Q: One exposed valine on the target, the L-amino acid N-acyltransferase YncA from Acidaminobacter, is ringed by side chains of a 66-residue minibinder. What else makes up the site?

Target: MAKKPVMVRPATKEDVPAIRQIMQEAFSFYAMKVGISSPGSVQALEETCADIEKQLEEKIILVAEVEGVVAGSVRLEVMADGSVYFSRFGVLNVFKGKKIGDRLMAAVDDYMEDNGFDRLILHTAACLLSLIRFYYSKGFVIVSSDAPRGYTRALLCKHYENTQSQYAVGGSW

Starting binder: PSFEELVAIYERYADALSRMSEEEAFPYRTALVAMKLAVEDNDYGMLLFTYNIYRAKVEKVLREHG

Modelled complex:
């Protein structure tokens, strides 16, 4: 059976309402699983469309599209030390099990390699074994933990071999 | 509802949306695509889950355009 194509592309302003819905679904589930009840502990749930629209100007936001429907998204931020911070990774519940997360991660890998970045970092709740297993399957390892928001979160890091150049090829993301 | 009943619901929903303009159908496209994929995968669990999540929208379309 032929699989329906999943296309990953940079987000536009027209995607903002869909991105907000993805944040609401994915991070409501996340908050429930980690037992978070403190106001402001899950900033993704507090984002307005205006907040997300502003982040389009400050971060790289990728969306996964299935037959014209935005089903997943992720954000990347180049940090001052040259590492890339991965955040706001989510997939609509009705599209789970369709490899949307895998396709988003593959596009992030392409972004890292095309631009010559060598470290991708993220935080996630340490208690969420399925997410930790997913990130490990993608080449991340846990490097530390902290609890600034009232639950233990793991810091994960993925390294890339940048043997071609200090400059990214094209930089089209 | 049985798998066959959910497939019939999906088919009616898709047909009703096909008679709408793009703008009119836009709020209903997520459920359409998600149900379509579940039907194509023969995935009763996901089809039922998707229908239950979007039941109000599906029933509204079928009531008004079905």
């Amino acid at each position: 059976m032929a699989k329906k194509p999943v296309m990953v592309r940079p987000a536009t302003k027209e995607d903002v309402p869909a991105i907000r819905q993805i944040m609401q679904e994915a991070f409501s589930f996340y908050a429930m699983k980690v037992g978070i009840s403190s106001p402001g502990s899950v900033q993704a749930l507090e984002e307005t469309c205006a907040d997300i629209e502003k982040q389009l100007e400050e971060k790289i936001i990728l969306v996964a599209e299935v037959e014209g429907v935005v089903a997943g998204s992720v954000r990347l931020e180049v940090m001052a030390d040259g590492s890339v911070y991965f955040s706001r990774f989510g997939v609509l519940n009705v599209f789970k099990g369709k490899k949307i997360g895998d396709r988003l991660m593959a596009a992030v890998d392409d972004y890292m390699e095309d631009n010559g970045f060598d470290r991708l970092i993220l935080h996630t709740a340490a208690c969420l074994l399925s997410l930790i297993r997913f990130y490990y399957s993608k080449g991340f390892v846990i490097v530390s933990s902290d609890a600034p928001r009232g639950y233990t979160r793991a810091l994960l890091c993925k390294h890339y071999e940048n043997t071609q150049s200090q400059y990214a090829v094209g930089g089209s993301w | 509802p049985s798998f066959e009943e959910l497939v019939a619901i999906y088919e009616r929903y898709a047909d009703a949306l096909s008679r709408m303009s793009e703008e009119e159908a836009f709020p209903y496209r997520t459920a359409l695509v998600a149900m379509k994929l579940a039907v194509e995968d023969n995935d009763y669990g996901m089809l039922l889950f998707t229908y239950n999540i979007y039941r109000a929208k599906v029933e509204k379309v079928l009531r008004e355009h079905g």

A: That valine is V94, contacted by the binder's A34, M46, F49, T50, I53 and Y54. Binder helix 2 also lies across the target's V66, V69 and F95, with salt bridges to E67 and K98. All these structures are computed, and the binding outcomes are predictions drawn from them, not measurements. Each variant builds on the best design so far, the template.

Q: In the model, does R29V tighten or loosen the complex?

A: It loosens it greatly. In helix 2, R29 hydrogen-bonds to the backbone of the target's E67 and rests against V69. Valine lacks that reach and donor group, which may explain why no reliable pose emerges.

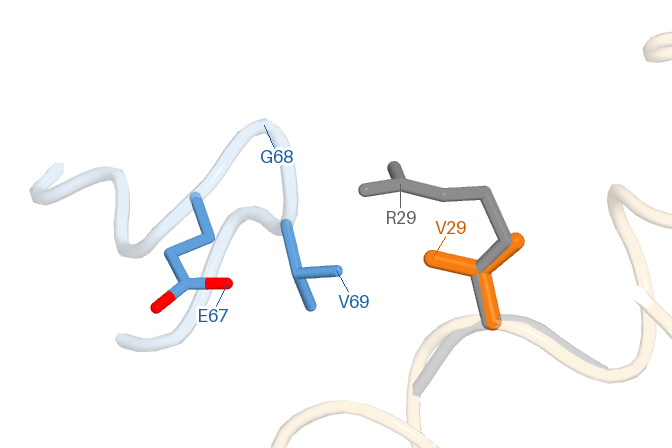
R29V laid onto the template's pose near target E67, G68 and V69, with the old side chain gray, the new one orange and target residues blue. Each close-up shows one of several predicted models, with close polar atoms joined by dashes; the description keeps to bonds found in a majority of the models.

Q: Is K36R+L37F expected to keep, gain or lose binding?

A: It is likely to lose binding. The binder's K36 pairs with the target's E67, and L37 touches target F95. With both enlarged, the binder's placement becomes uncertain, and neither mutation can be blamed alone.

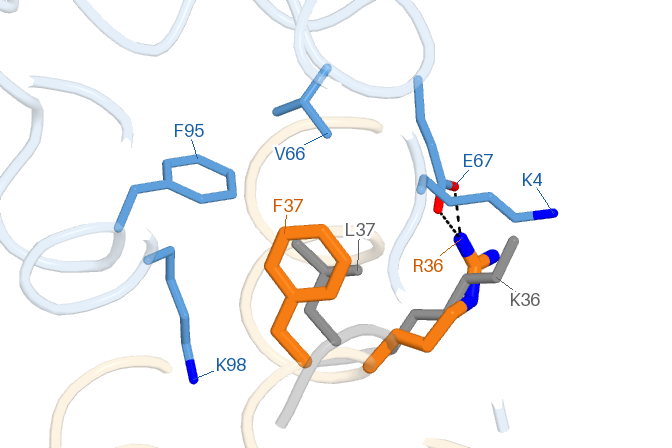
K36R+L37F with target K4, V66, E67, F95 and K98.

Q: Would L37Y+I53Q hurt the binder's grip?

A: No, the predicted grip improves, and this becomes the template. Y37 keeps the contact with target F95, adds K4, V66 and E67, and hydrogen-bonds to E67, although binder K36 stops packing against that glutamate. In helix 3, Q53 trades contact with target V94 for a hydrogen bond to E25. Both seem suited to the polar rim of a hydrophobic patch, but their contributions cannot be separated.

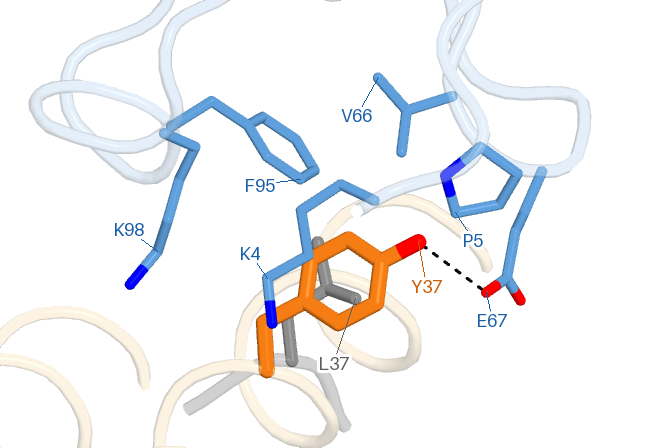
L37Y with target K4, P5, V66, E67, F95 and K98.

Q: Does R19K tighten or loosen the modelled complex?

A: Neither; it is about the same. This helix 1 position makes no lasting target contact with either side chain. Binder K36 comes near the like-charged target K4, at no evident cost. R19 stays.

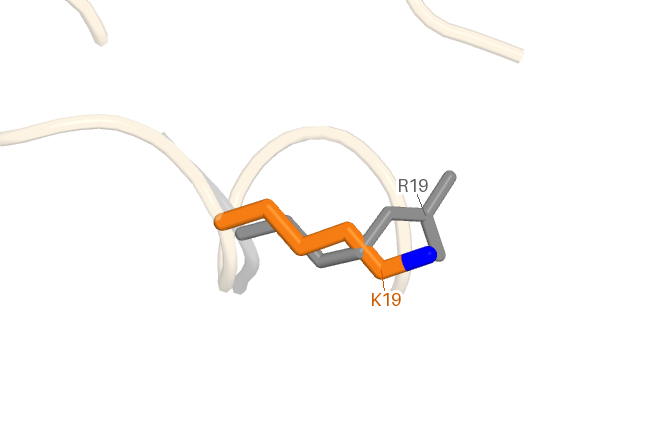
R19K, with no target residue close enough to draw.

Q: Should N52D keep, gain or lose binding?

A: It is predicted to gain, and D52 joins the template. Neither asparagine nor aspartate at this helix 3 position steadily touches the target, so the contacts do not explain the improvement.

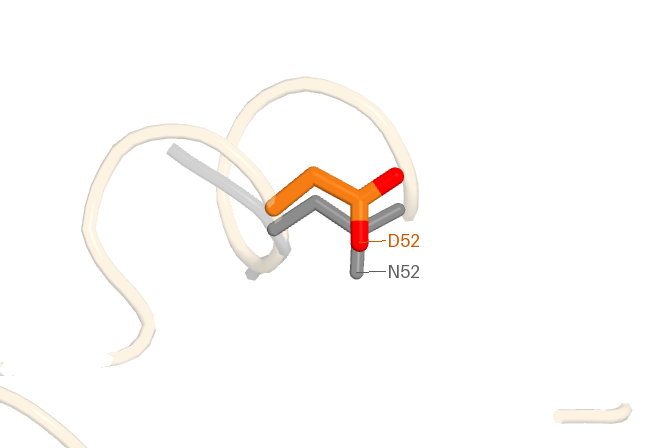
N52D, with no target residue close enough to draw.

Q: Would A34L+F49K hurt the grip?

A: Yes, predicted binding weakens sharply, with no dependable pose. The binder's A34 sits against target V94 and F95, and its F49 against N93 and V94. Leucine may crowd the first spot, while lysine brings charge to a largely nonpolar contact. Either could be responsible.

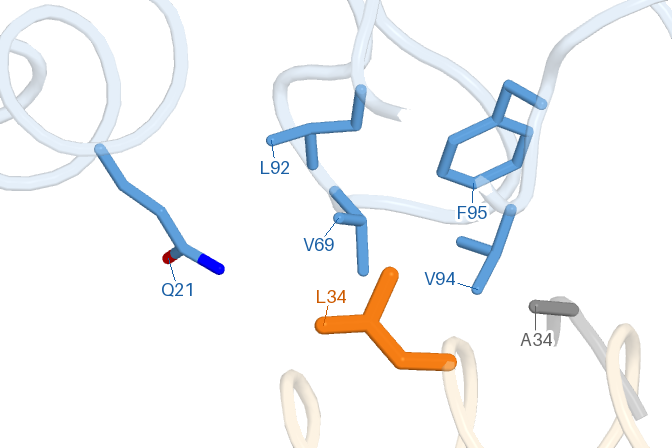
A34L with target Q21, V69, L92, V94 and F95.

Q: In the model, does Q53M tighten or loosen the complex?

A: It loosens it greatly. Methionine cannot replace Q53's hydrogen bond to target E25, a plausible reason why the binder no longer docks convincingly.

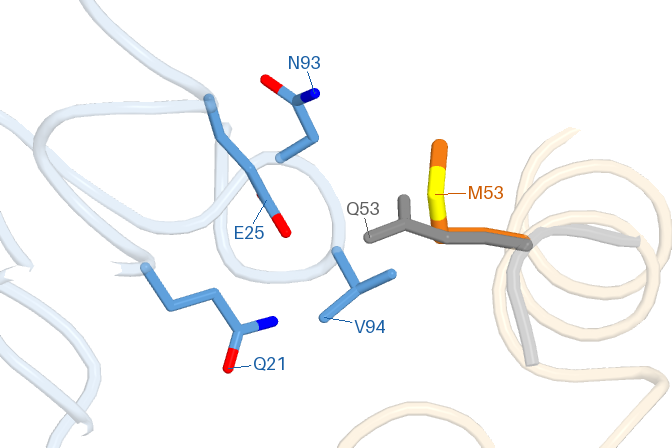
Q53M laid onto the template's pose near target Q21, E25, N93 and V94.

Q: Is Q53N expected to keep, gain or lose binding?

A: It is likely to lose a great deal. N53 touches target V94 and forms no hydrogen bond to E25. Asparagine retains the amide but is one carbon shorter, so reach appears to matter alongside polarity.

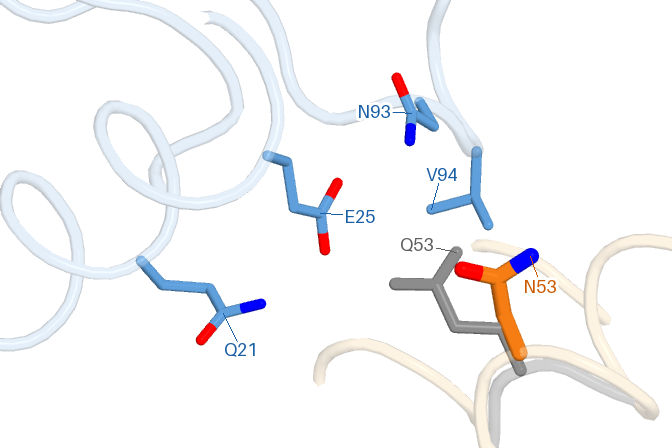
Q53N with target Q21, E25, N93 and V94.

Q: Would Y54L hurt the grip?

A: Yes, severely, by prediction. In the template, Y54 of helix 3 leans on target V94 and hydrogen-bonds to Q21. Leucine keeps only the V94 contact. Binder Q53 also abandons E25 for V94, and binder M46 loses V94, suggesting that tyrosine helps position the whole helix.

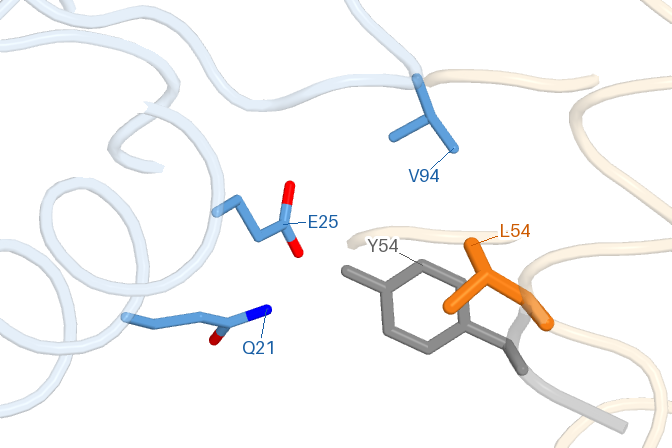
Y54L with target Q21, E25 and V94.

Q: Does D41N tighten or loosen the computed complex?

A: It loosens it greatly, leaving no trustworthy pose. The template's D41, in helix 2, forms salt bridges with target K3 and K98. Asparagine is similar in size but neutral, which points to the charge as the important feature.

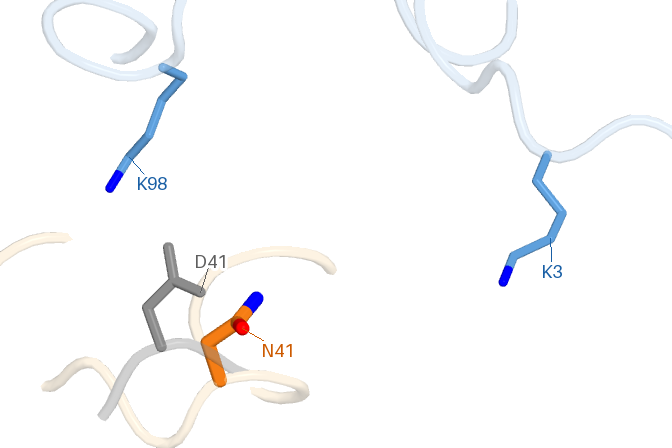
D41N with target K3 and K98.

Q: Should V33P keep, gain or lose binding?

A: A heavy loss is expected. The binder's V33 nestles against target E67, V69 and F95, whereas the proline variant finds no clear placement. Proline lacks a backbone NH and probably distorts helix 2.

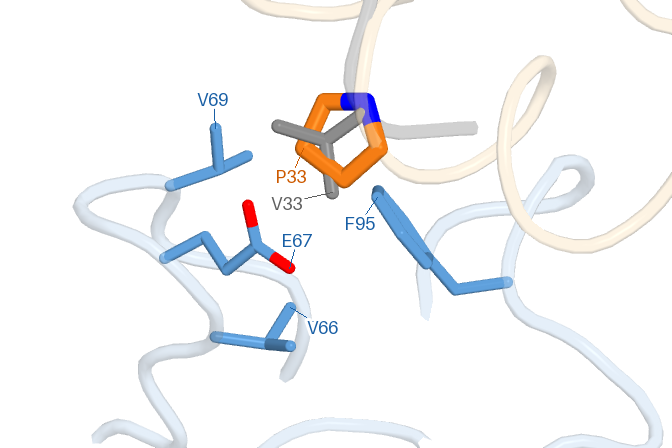
V33P laid onto the template's pose near target V66, E67, V69 and F95.

Q: Would V33R hurt the grip?

A: Yes, modelled binding is far weaker, and the pose is unreliable. Although target E67 is nearby, a long, charged arginine probably fits poorly where valine meets the nonpolar V69 and F95.

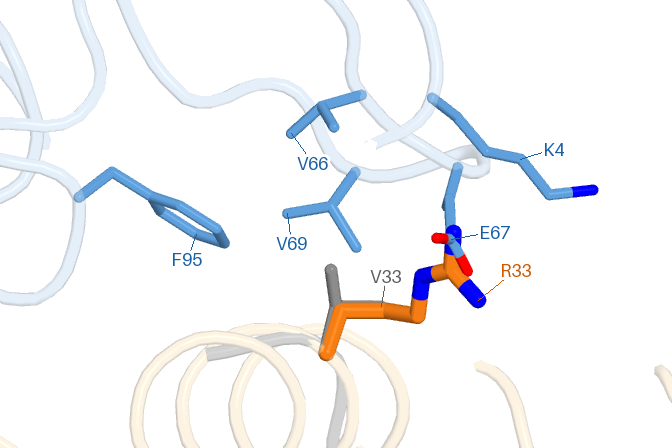
V33R laid onto the template's pose near target K4, V66, E67, V69 and F95.

Q: In the model, does A34W+Q53Y tighten or loosen the complex?

A: It loosens it greatly, and no credible arrangement remains. Tryptophan may overfill alanine's space beside target V94 and F95, while tyrosine may miss glutamine's bond to target E25. This variant cannot distinguish the two effects.

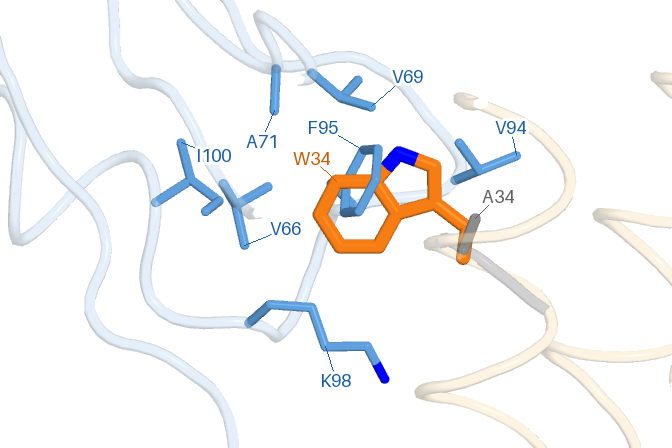
A34W laid onto the template's pose, with target residues including V66, V69, V94 and F95.

Q: Is D41K expected to keep, gain or lose binding?

A: It is likely to lose much of it, with no settled pose. A positive charge replaces the partner of target K3 and K98 and presumably repels them. Together with D41N, this argues for a negative charge here.

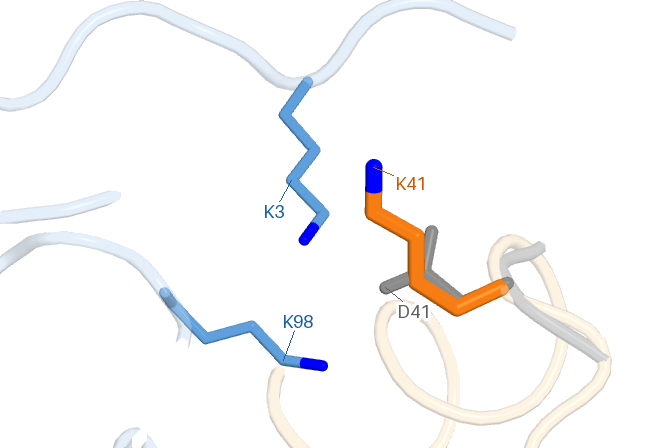
D41K laid onto the template's pose near target K3 and K98.

Q: Would A34Q hurt the grip?

A: Yes, predicted binding falls steeply and the docking becomes uncertain. Here position 34 changes alone, supporting the inference that the space against target V94 and F95 suits a small, nonpolar side chain.

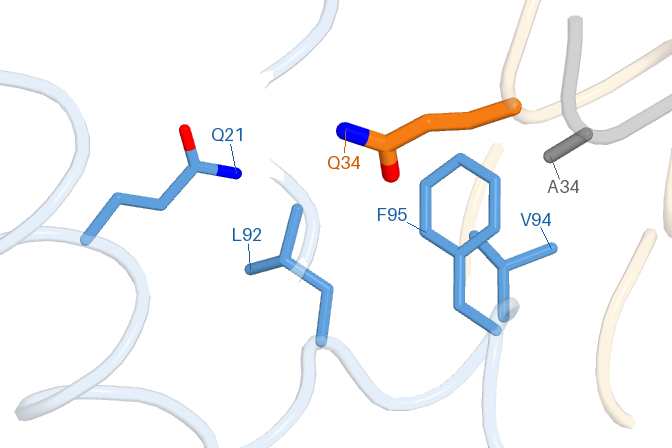
A34Q with target Q21, L92, V94 and F95.

Q: Does A25K tighten or loosen the modelled complex?

A: It tightens it, and K25 enters the template. Position 25, in helix 2, has no stable target contact before or after. Elsewhere, binder E40 gains a salt bridge to target K4, and binder R29 exchanges its hydrogen bond to the E67 backbone for packing against G68 and V69. The benefit therefore looks indirect.

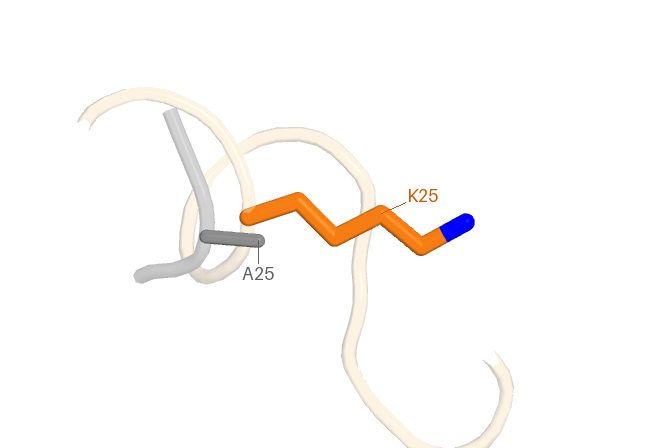
A25K, with no target residue close enough to draw.

Q: Should R29S+T30Y keep, gain or lose binding?

A: A large loss is predicted, without a well-defined pose. Both original binder residues touch target V69, and R29 also meets G68. Serine may be too short or tyrosine too bulky; neither effect is isolated.

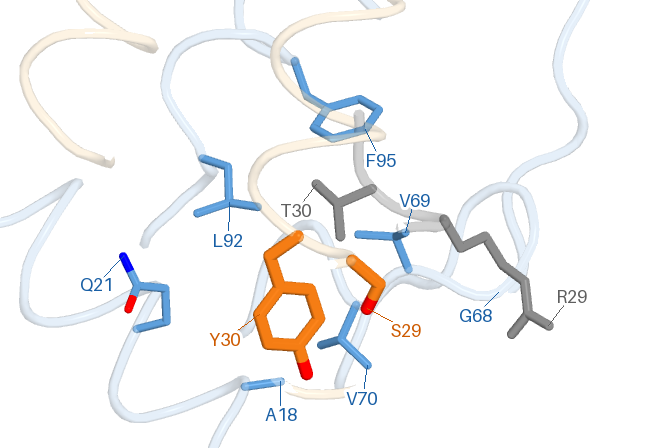
R29S+T30Y, with target residues including G68, V69, L92 and F95.

Q: Would R29K hurt the grip?

A: No, predicted binding holds about steady, and the template retains R29. Arginine lies against target G68 and V69, while lysine only grazes those and E67. Given the valine result, length or positive charge may matter more than exact packing.

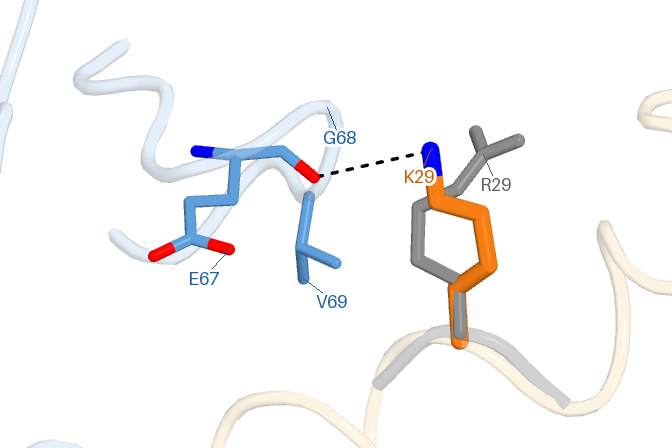
R29K with target E67, G68 and V69.

Q: Which design comes out best overall?

A: The one carrying A25K+L37Y+N52D+I53Q. It is predicted to bind far better than the start, and its interface is modelled with confidence.

Final binder: PSFEELVAIYERYADALSRMSEEEKFPYRTALVAMKYAVEDNDYGMLLFTYDQYRAKVEKVLREHG

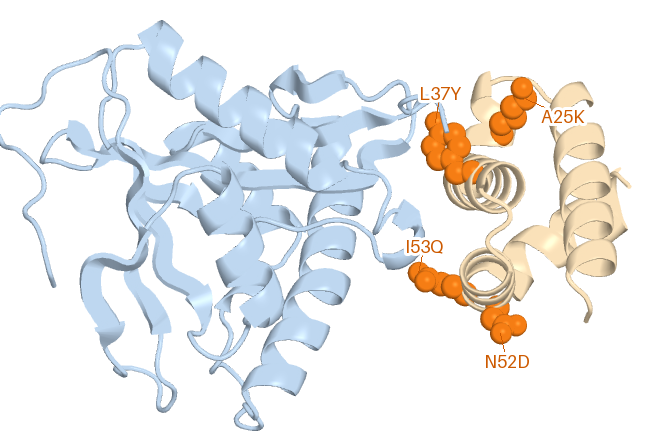
The whole final complex, with the target pale blue, the binder pale orange and side chains that differ from the start as orange spheres.

Q: What does this target want from a binder?

A: The predictions favor a snug, mostly nonpolar cover over target V69, V94 and F95. The binder supplies it with compact T30, V33 and A34 on helix 2, and M46, F49, T50 and Y54 on helix 3.

Around that core, they favor hydrogen-bonding side chains with enough reach: binder Y37 to target E67, Q53 to E25, and Y54 to Q21. They also favor complementary charges, with binder D41 and E40 facing target lysines and binder K36 facing E67, plus a long, positive residue at 29. Binder K25 and D52 help in the models without steady contacts of their own.

They disfavor proline or arginine at 33, bulk at 34, a short side chain at 29, a neutral or positive residue at 41, and replacements that give up the hydrogen bonds at 53 and 54.